Student: What is the target?

Tutor: A putative transcriptional regulator from Coprothermobacter, possibly just one domain of it.

Student: Here are the sequences.

Target: MLEDNNDLTSKSTNELLACTDSASMEVFRALFRLIRVHGQLVFRMTAQKGFFPGQAVAVSAIARKPGISQRELADCLHVAPPTVANMLKSLEKAGFVEKKIDSVDQRFVRLQLTEKGVNAAENVDKIFSEICEVSLEGLDDEKKQVLIDLLSKITENMMRHLNNLGGASKDDKTAQ

Starting minibinder: MSELEKLIKKFEKKLDKLENANFDDPEEFADLYEEASDILEEIFDLAENNKKEFKQALQLSLKFFKAWQKAYQKYFQ

In silico complex, binder last:
Amino acid sequence: MLEDNNDLTSKSTNELLACTDSASMEVFRALFRLIRVHGQLVFRMTAQKGFFPGQAVAVSAIARKPGISQRELADCLHVAPPTVANMLKSLEKAGFVEKKIDSVDQRFVRLQLTEKGVNAAENVDKIFSEICEVSLEGLDDEKKQVLIDLLSKITENMMRHLNNLGGASKDDKTAQ
Amino acid sequence: MSELEKLIKKFEKKLDKLENANFDDPEEFADLYEEASDILEEIFDLAENNKKEFKQALQLSLKFFKAWQKAYQKYFQ
């Protein structure tokens, strides 16, 4: 409104800024706020049960796939193997997880929850179920599908651009 | 110092605590996270009619995410 101060150069500048119009910027504000508020819910609700957020995520993943390997856990959580190794050290120290050597191939380590870990996983599952129910209240299946489609389109646009940037790194064909 | 500059300084101080402090109580972490998030929304509200300030607030959102990721990794070790 008043940022245009009667200068024709200001009108040319506004045309350049049309690529980052107010509606587009509000989309990104909303997306970032969604991530923050979701995190706020997770942190508050897990903290009320005595957990840090990272413990909750890993424990839930192991509960869904008892006997999961470290490699499989890293893939499931989309984190690097050293990060998973550090996660498991912490969880084992806290008494949530135990490692079992695979009876067929002793180089494989299988992950299992302790009794304390099973109880923790049940609390985590209740927290995430409650977050899901509260967050999506009032959205019917049609609205959920529209939201999925819109978010998927944005993600695909970003992934396509990442692939183009990886093409500039001339030997990297798996750029993301 | 403008109201926006004061809020940004306050926000960055909270982010520094999130990233660098050791928390024994996960509720202290949750409290600090909420405080930082609330300040960031105040920054967006002040910046809503100024595109440069709004873009600055978007950059602060990314800074918040990075600080959170560092704190998250710390409490997994």

Where does the binder sit?

Tutor: Its second and third helices lie along a target helix bearing M25, F28, F32, F43 and several arginines, and reach the loop around target F52. Nothing here comes from an assay: structures and binding outcomes are all model predictions.

Student: Does the N49Y/F54D variant outperform the starting design?

Tutor: No, it is predicted to underperform. Binder position 49, in a loop, has no steady contact either way. In helix 3, F54 lies against target M25, E26 and R29, whereas aspartate only forms a salt bridge with R29, and the pose shifts. A charge probably cannot replace that broad ring. The start remains the parent, the design each round builds on.

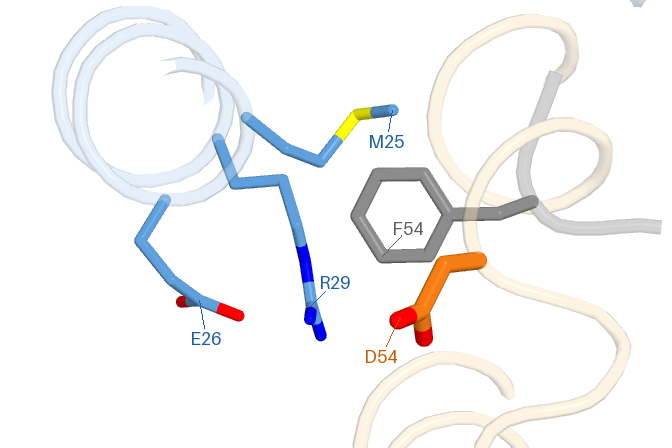
F54D beside target M25, E26 and R29, with the old side chain gray, the new one orange and target residues blue. Dashes in these pictures mark polar contacts in a single prediction; the text follows the consensus of the predictions, so the two can differ.

Student: Would Y75T be a gain or a loss?

Tutor: A predicted gain, making it the parent. In the binder's tail, tyrosine touches only target F52. Threonine keeps that, adds P53, and hydrogen-bonds to the backbones of G54 and Q55. The smaller residue may let the tail settle closer.

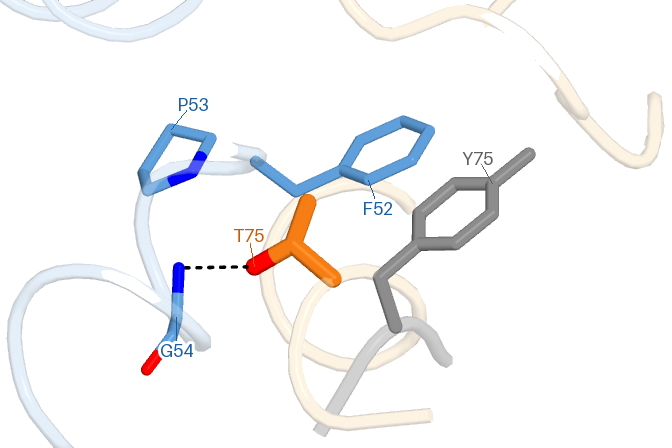
Y75T near target F52, P53 and G54, with the old binder laid onto the new pose.

Student: Is L62I a stronger binder than the parent, or a weaker one?

Tutor: Neither; its modelled binding is about equivalent. Leucine in helix 3 rests on target F32, while isoleucine only grazes it, so a snug fit there seems dispensable. The parent stays.

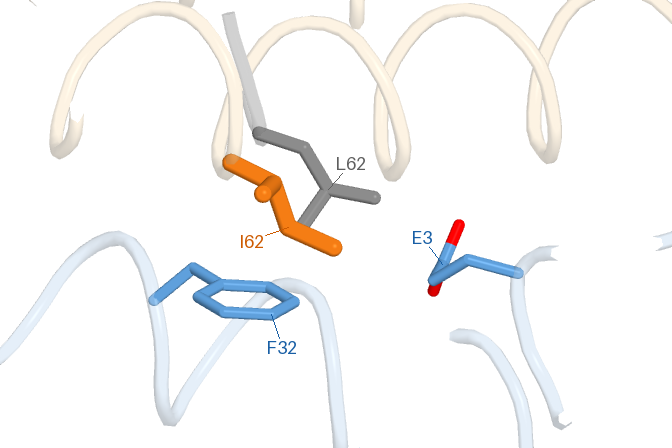
L62I with target E3 and F32.

Student: Which way does P26D/F44W/L58Q shift affinity?

Tutor: Sharply downward, in the prediction. Binder P26, in helix 2, nestles against target A47, G50, F51 and F52; aspartate retains only A47. Binder position 44 still meets target R29, but glutamine at 58 loses leucine's hold on target F28 and F32, and the pose moves. Polar groups probably suit neither hydrophobic patch, though the effects cannot be separated.

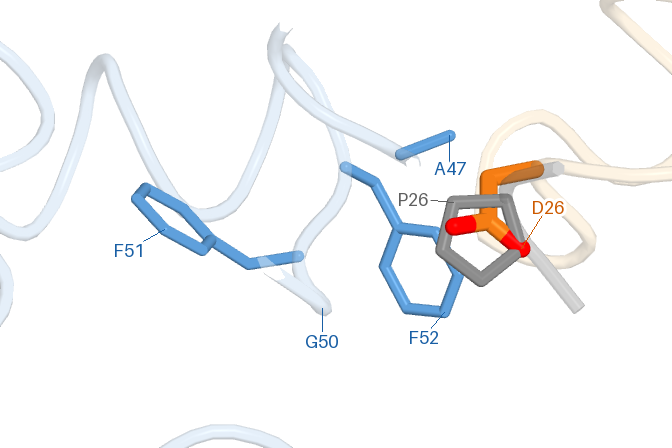
P26D with target A47, G50, F51 and F52.

Student: What does E41L/F54W/L62E do to target engagement?

Tutor: Probably weakens it greatly. In helix 2, L41 touches target R33 and R36 but forfeits glutamate's salt bridges to R29 and R36. Binder W54 trades target E26 for F28, and binder E62 leaves target F32. Removing an acid from the arginines while placing one near a phenylalanine plausibly mismatches both surfaces.

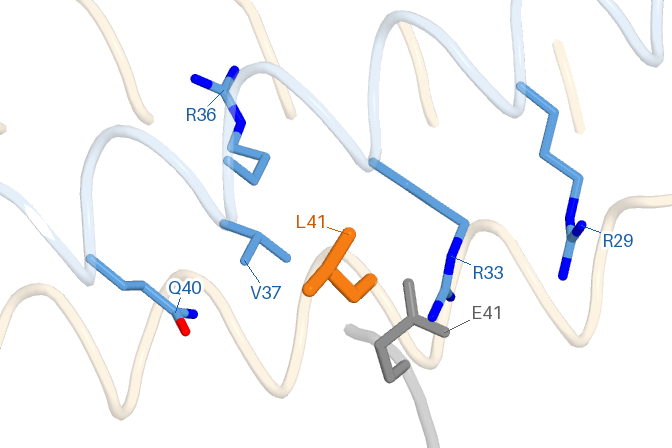
E41L with target R29, R33 and R36.

Student: Does F23L/Q59E/F76Y outperform the parent?

Tutor: No, it is expected to bind less well. Binder loop position 23 still touches target F52, and 59 in helix 3 stays out of steady contact. The tail changes most: F76 reaches target G54, V79, T83 and M87, tyrosine keeps only M87, and binder T75 loses its bond to target G54. That loosening may contribute.

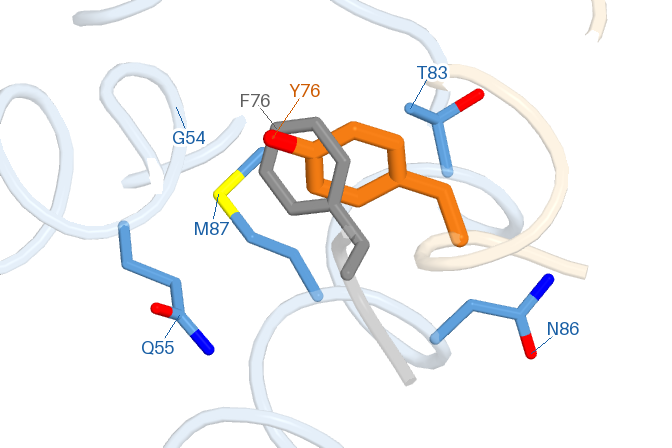
F76Y near target G54, T83 and M87, with the old binder laid onto the new pose.

Student: Would P26L/S37E be a gain or a loss?

Tutor: A large predicted loss. Binder L26 gains target F43 but gives up G50 and F51. Further along helix 2, E37 replaces serine's hydrogen bonds to target R36 and Q40 with salt bridges to R33 and R36. Those look attractive, so the missing proline is a suspect, although this pair cannot establish it.

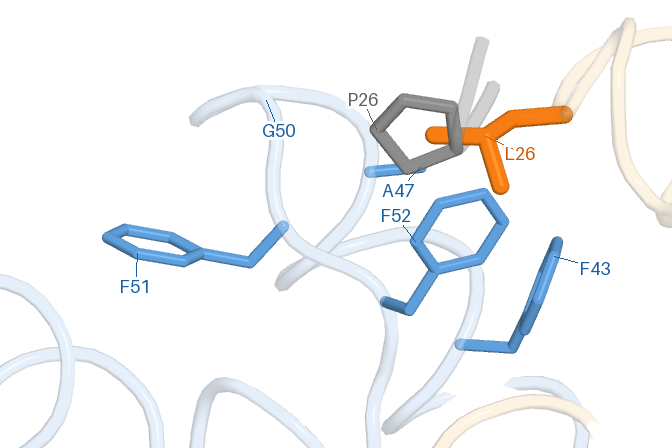
P26L with target F43, A47, G50, F51 and F52.

Student: Is Q59N/F65N/F76P stronger or weaker?

Tutor: Stronger in the model, and it becomes the parent. Binder N59 now brushes target E15 and L16, N65 in helix 3 gives up phenylalanine's contact with target I35, and P76 leaves the M87 patch for target F52. Elsewhere, binder L58 regains target M25 and R29, and binder Y72 meets target F43. No single mutation can take the credit, but a ring at 76 is evidently optional.

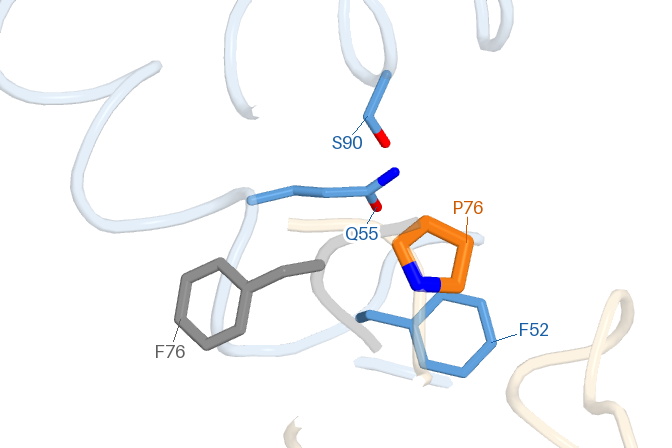
F76P near target F52, Q55 and S90, with the old binder laid onto the new pose.

Student: Which way does K6R move affinity?

Tutor: Neither way; it is likely unchanged. This conservative swap is in helix 1, and neither residue steadily touches the target. It is not kept.

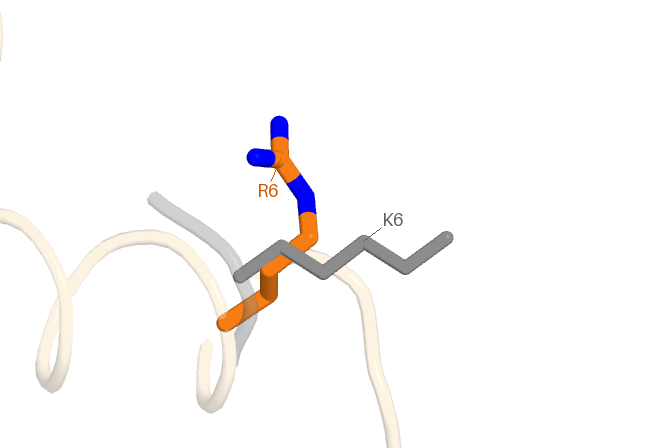
K6R, with no target residue close enough to draw.

Student: What is the consequence of F44V/K55V?

Tutor: Probably weaker engagement. In helix 2, valine at 44 still touches target R29, but binder E41 loses its salt bridge to that arginine. In helix 3, V55 merely skims target L17, whereas lysine lies along M25. Short, branched side chains may lack the reach for these spots.

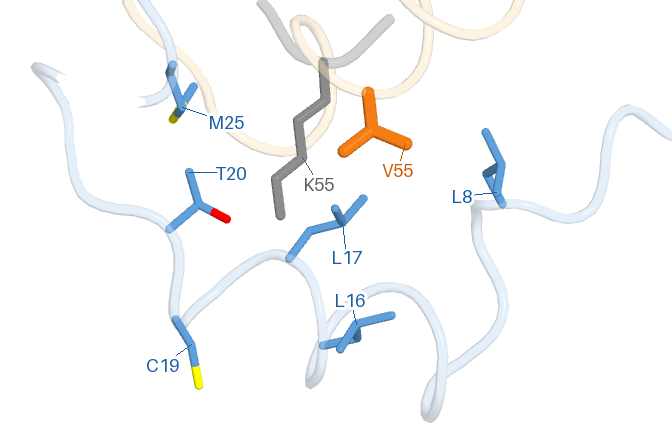
K55V with target L16, L17, C19 and M25.

Student: Does F29V/W68Q outperform the parent?

Tutor: Yes, it is predicted to, and it takes over as parent. Both binder aromatics lean on target F43. Now V29 in helix 2 touches target F52, and Q68 in helix 3 hydrogen-bonds to the backbone of target I35. Binder A71 moves onto target F43, and binder Q73 reaches target T83. Shedding bulk perhaps lets the helices seat better, but the credit belongs to the pair.

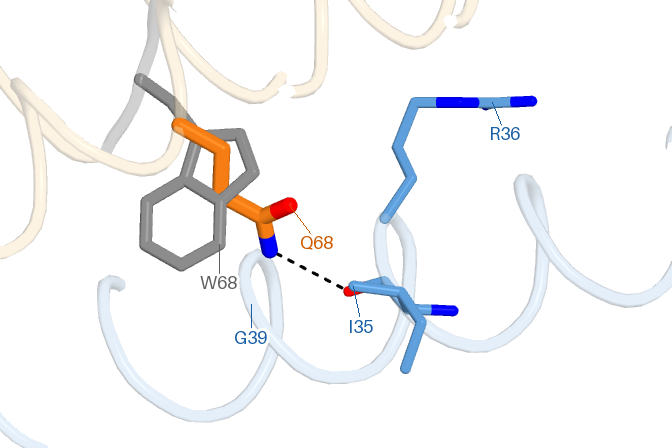
W68Q near target I35, R36 and G39, with the old binder laid onto the new pose.

Student: Would K9A/Y72S be a gain or a loss?

Tutor: Neither, by prediction, so the parent stands. Binder position 9, in helix 1, is out of contact. Late in helix 3, serine keeps tyrosine's contact with target F43 and adds P53 and a backbone bond to G54, while some contacts around target L16, C19 and M25 disappear.

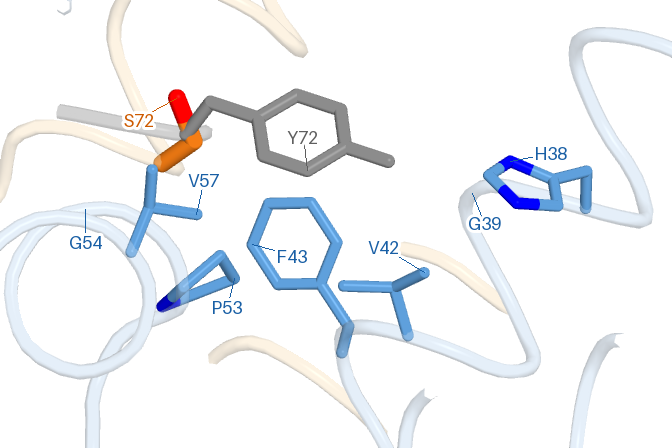
Y72S with target F43, P53 and G54.

Student: Is M1P/K55Q/Q56E a stronger or a weaker binder?

Tutor: It is modelled as about equal, and is not adopted. Binder positions 1 and 56 have no steady partners. Glutamine at 55 loses target M25 but keeps lysine's hydrogen bond to the C19 backbone, adding one to L17 and a contact with A18. Together with the valine round, this suggests that length and hydrogen bonding matter more than charge there.

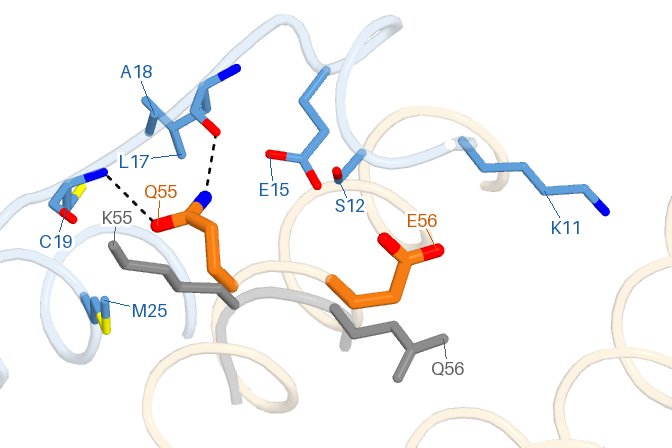
K55Q and Q56E with target L17, A18, C19 and M25.

Student: Which way does P26H/E27W shift affinity?

Tutor: Likely far downward. Binder H26 loses target F51. Next to it, W27 spreads over target R44, A47 and Q48 but sacrifices glutamate's salt bridge to R44. Proline's compact ring may fit this corner especially well, although it is never replaced alone.

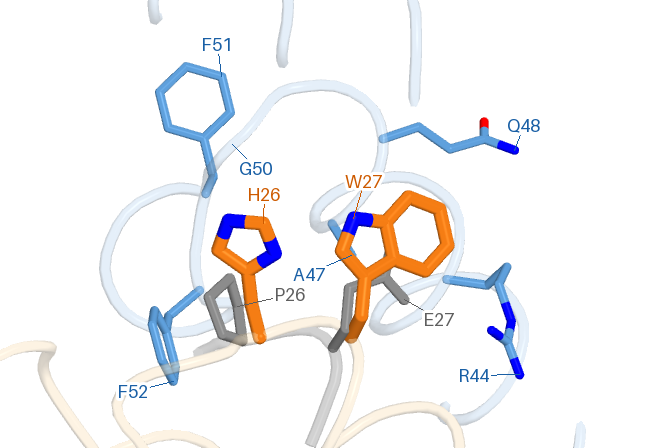
P26H and E27W with target R44, A47, G50, F51 and F52.

Student: What does A30P/F44I/L58P do to engagement?

Tutor: Probably weakens it severely. Binder P30 adds target A47 to alanine's F43 and R44, and binder I44 still meets target R29. But P58 abandons leucine's contacts with target M25, F28, R29 and F32. Proline also lacks the backbone NH that a helix needs, so both new prolines may distort their helices.

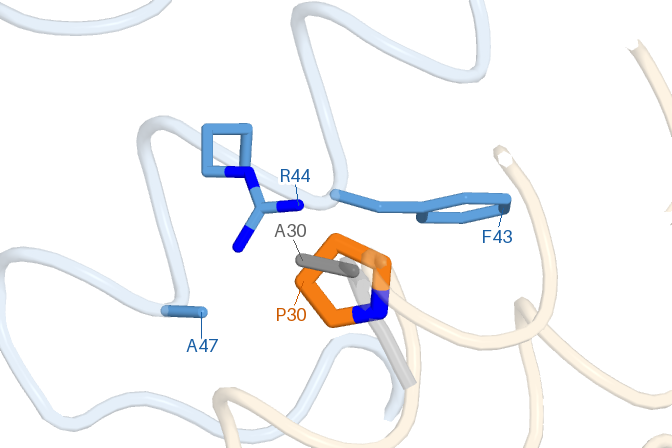
A30P with target F43, R44 and A47.

Student: Does M1P alone outperform the parent?

Tutor: No, they are predicted to perform alike. The binder's first residue has no steady contact in either form. Binder L62 slips off target L16, at no apparent cost.

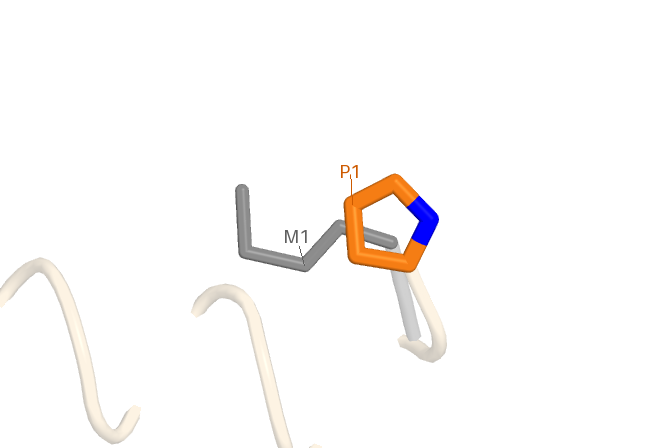
M1P, with no target residue near enough to draw.

Student: Would Y72S alone be a gain or a loss?

Tutor: Neither, in the model. Serine again keeps target F43 and adds P53 and the G54 backbone, while binder Q68 and K74 lose their bonds to target I35 and G54. The exchanges may cancel, and the parent stays.

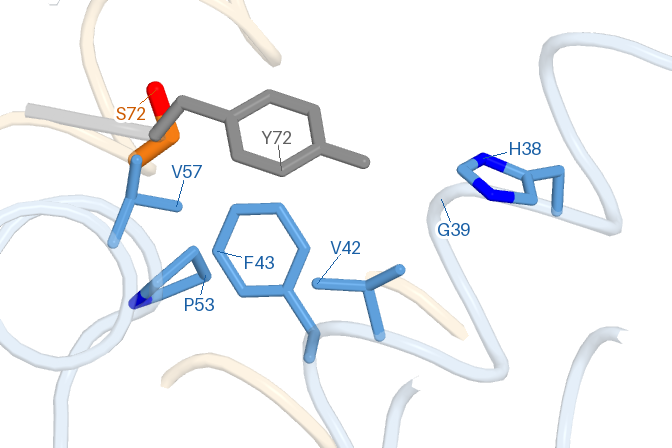
Y72S with target G39, F43 and P53.

Student: Which design is best overall?

Tutor: The one carrying F29V/Q59N/F65N/W68Q/Y75T/F76P. It is predicted to bind far better than the start, with a confidently modelled interface.

Its sequence is: MSELEKLIKKFEKKLDKLENANFDDPEEVADLYEEASDILEEIFDLAENNKKEFKQALNLSLKFNKAQQKAYQKTPQ

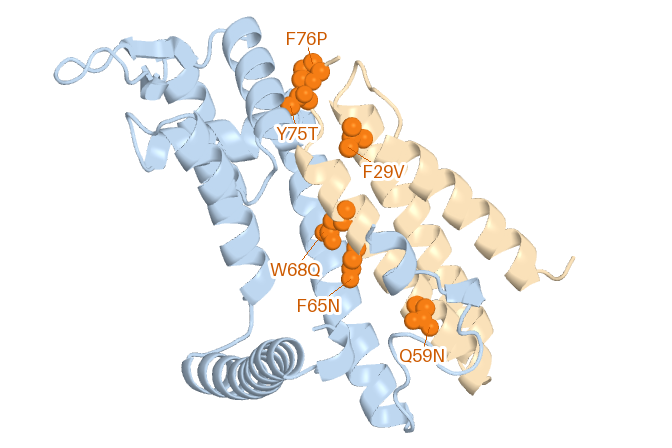
The final complex, target pale blue and binder pale orange, with side chains that differ from the start as orange spheres.

Student: So what does this target want from a binder?

Tutor: The predictions favor keeping binder P26 against the target's A47-to-F52 corner, and hydrophobic F54 and L58 over target M25, F28 and F32. They favor acids facing the arginines: binder E41 for target R29, R33 and R36, and binder E27, D31 and E34 for target R44. Binder Y33 spans target R36 to F43, and F44 covers target R29. Most of these preferences rest on combined mutations or on contacts alone.

Around that core, the predictions favor less bulk: threonine at binder 75, valine at 29 paired with glutamine at 68, and proline at 76 with asparagines at 59 and 65. Position 55 seems to want a long hydrogen-bond donor, while 72 accepts tyrosine or serine. They disfavor charges on the hydrophobic patches, replacing the acids with greasy residues, and prolines in mid-helix.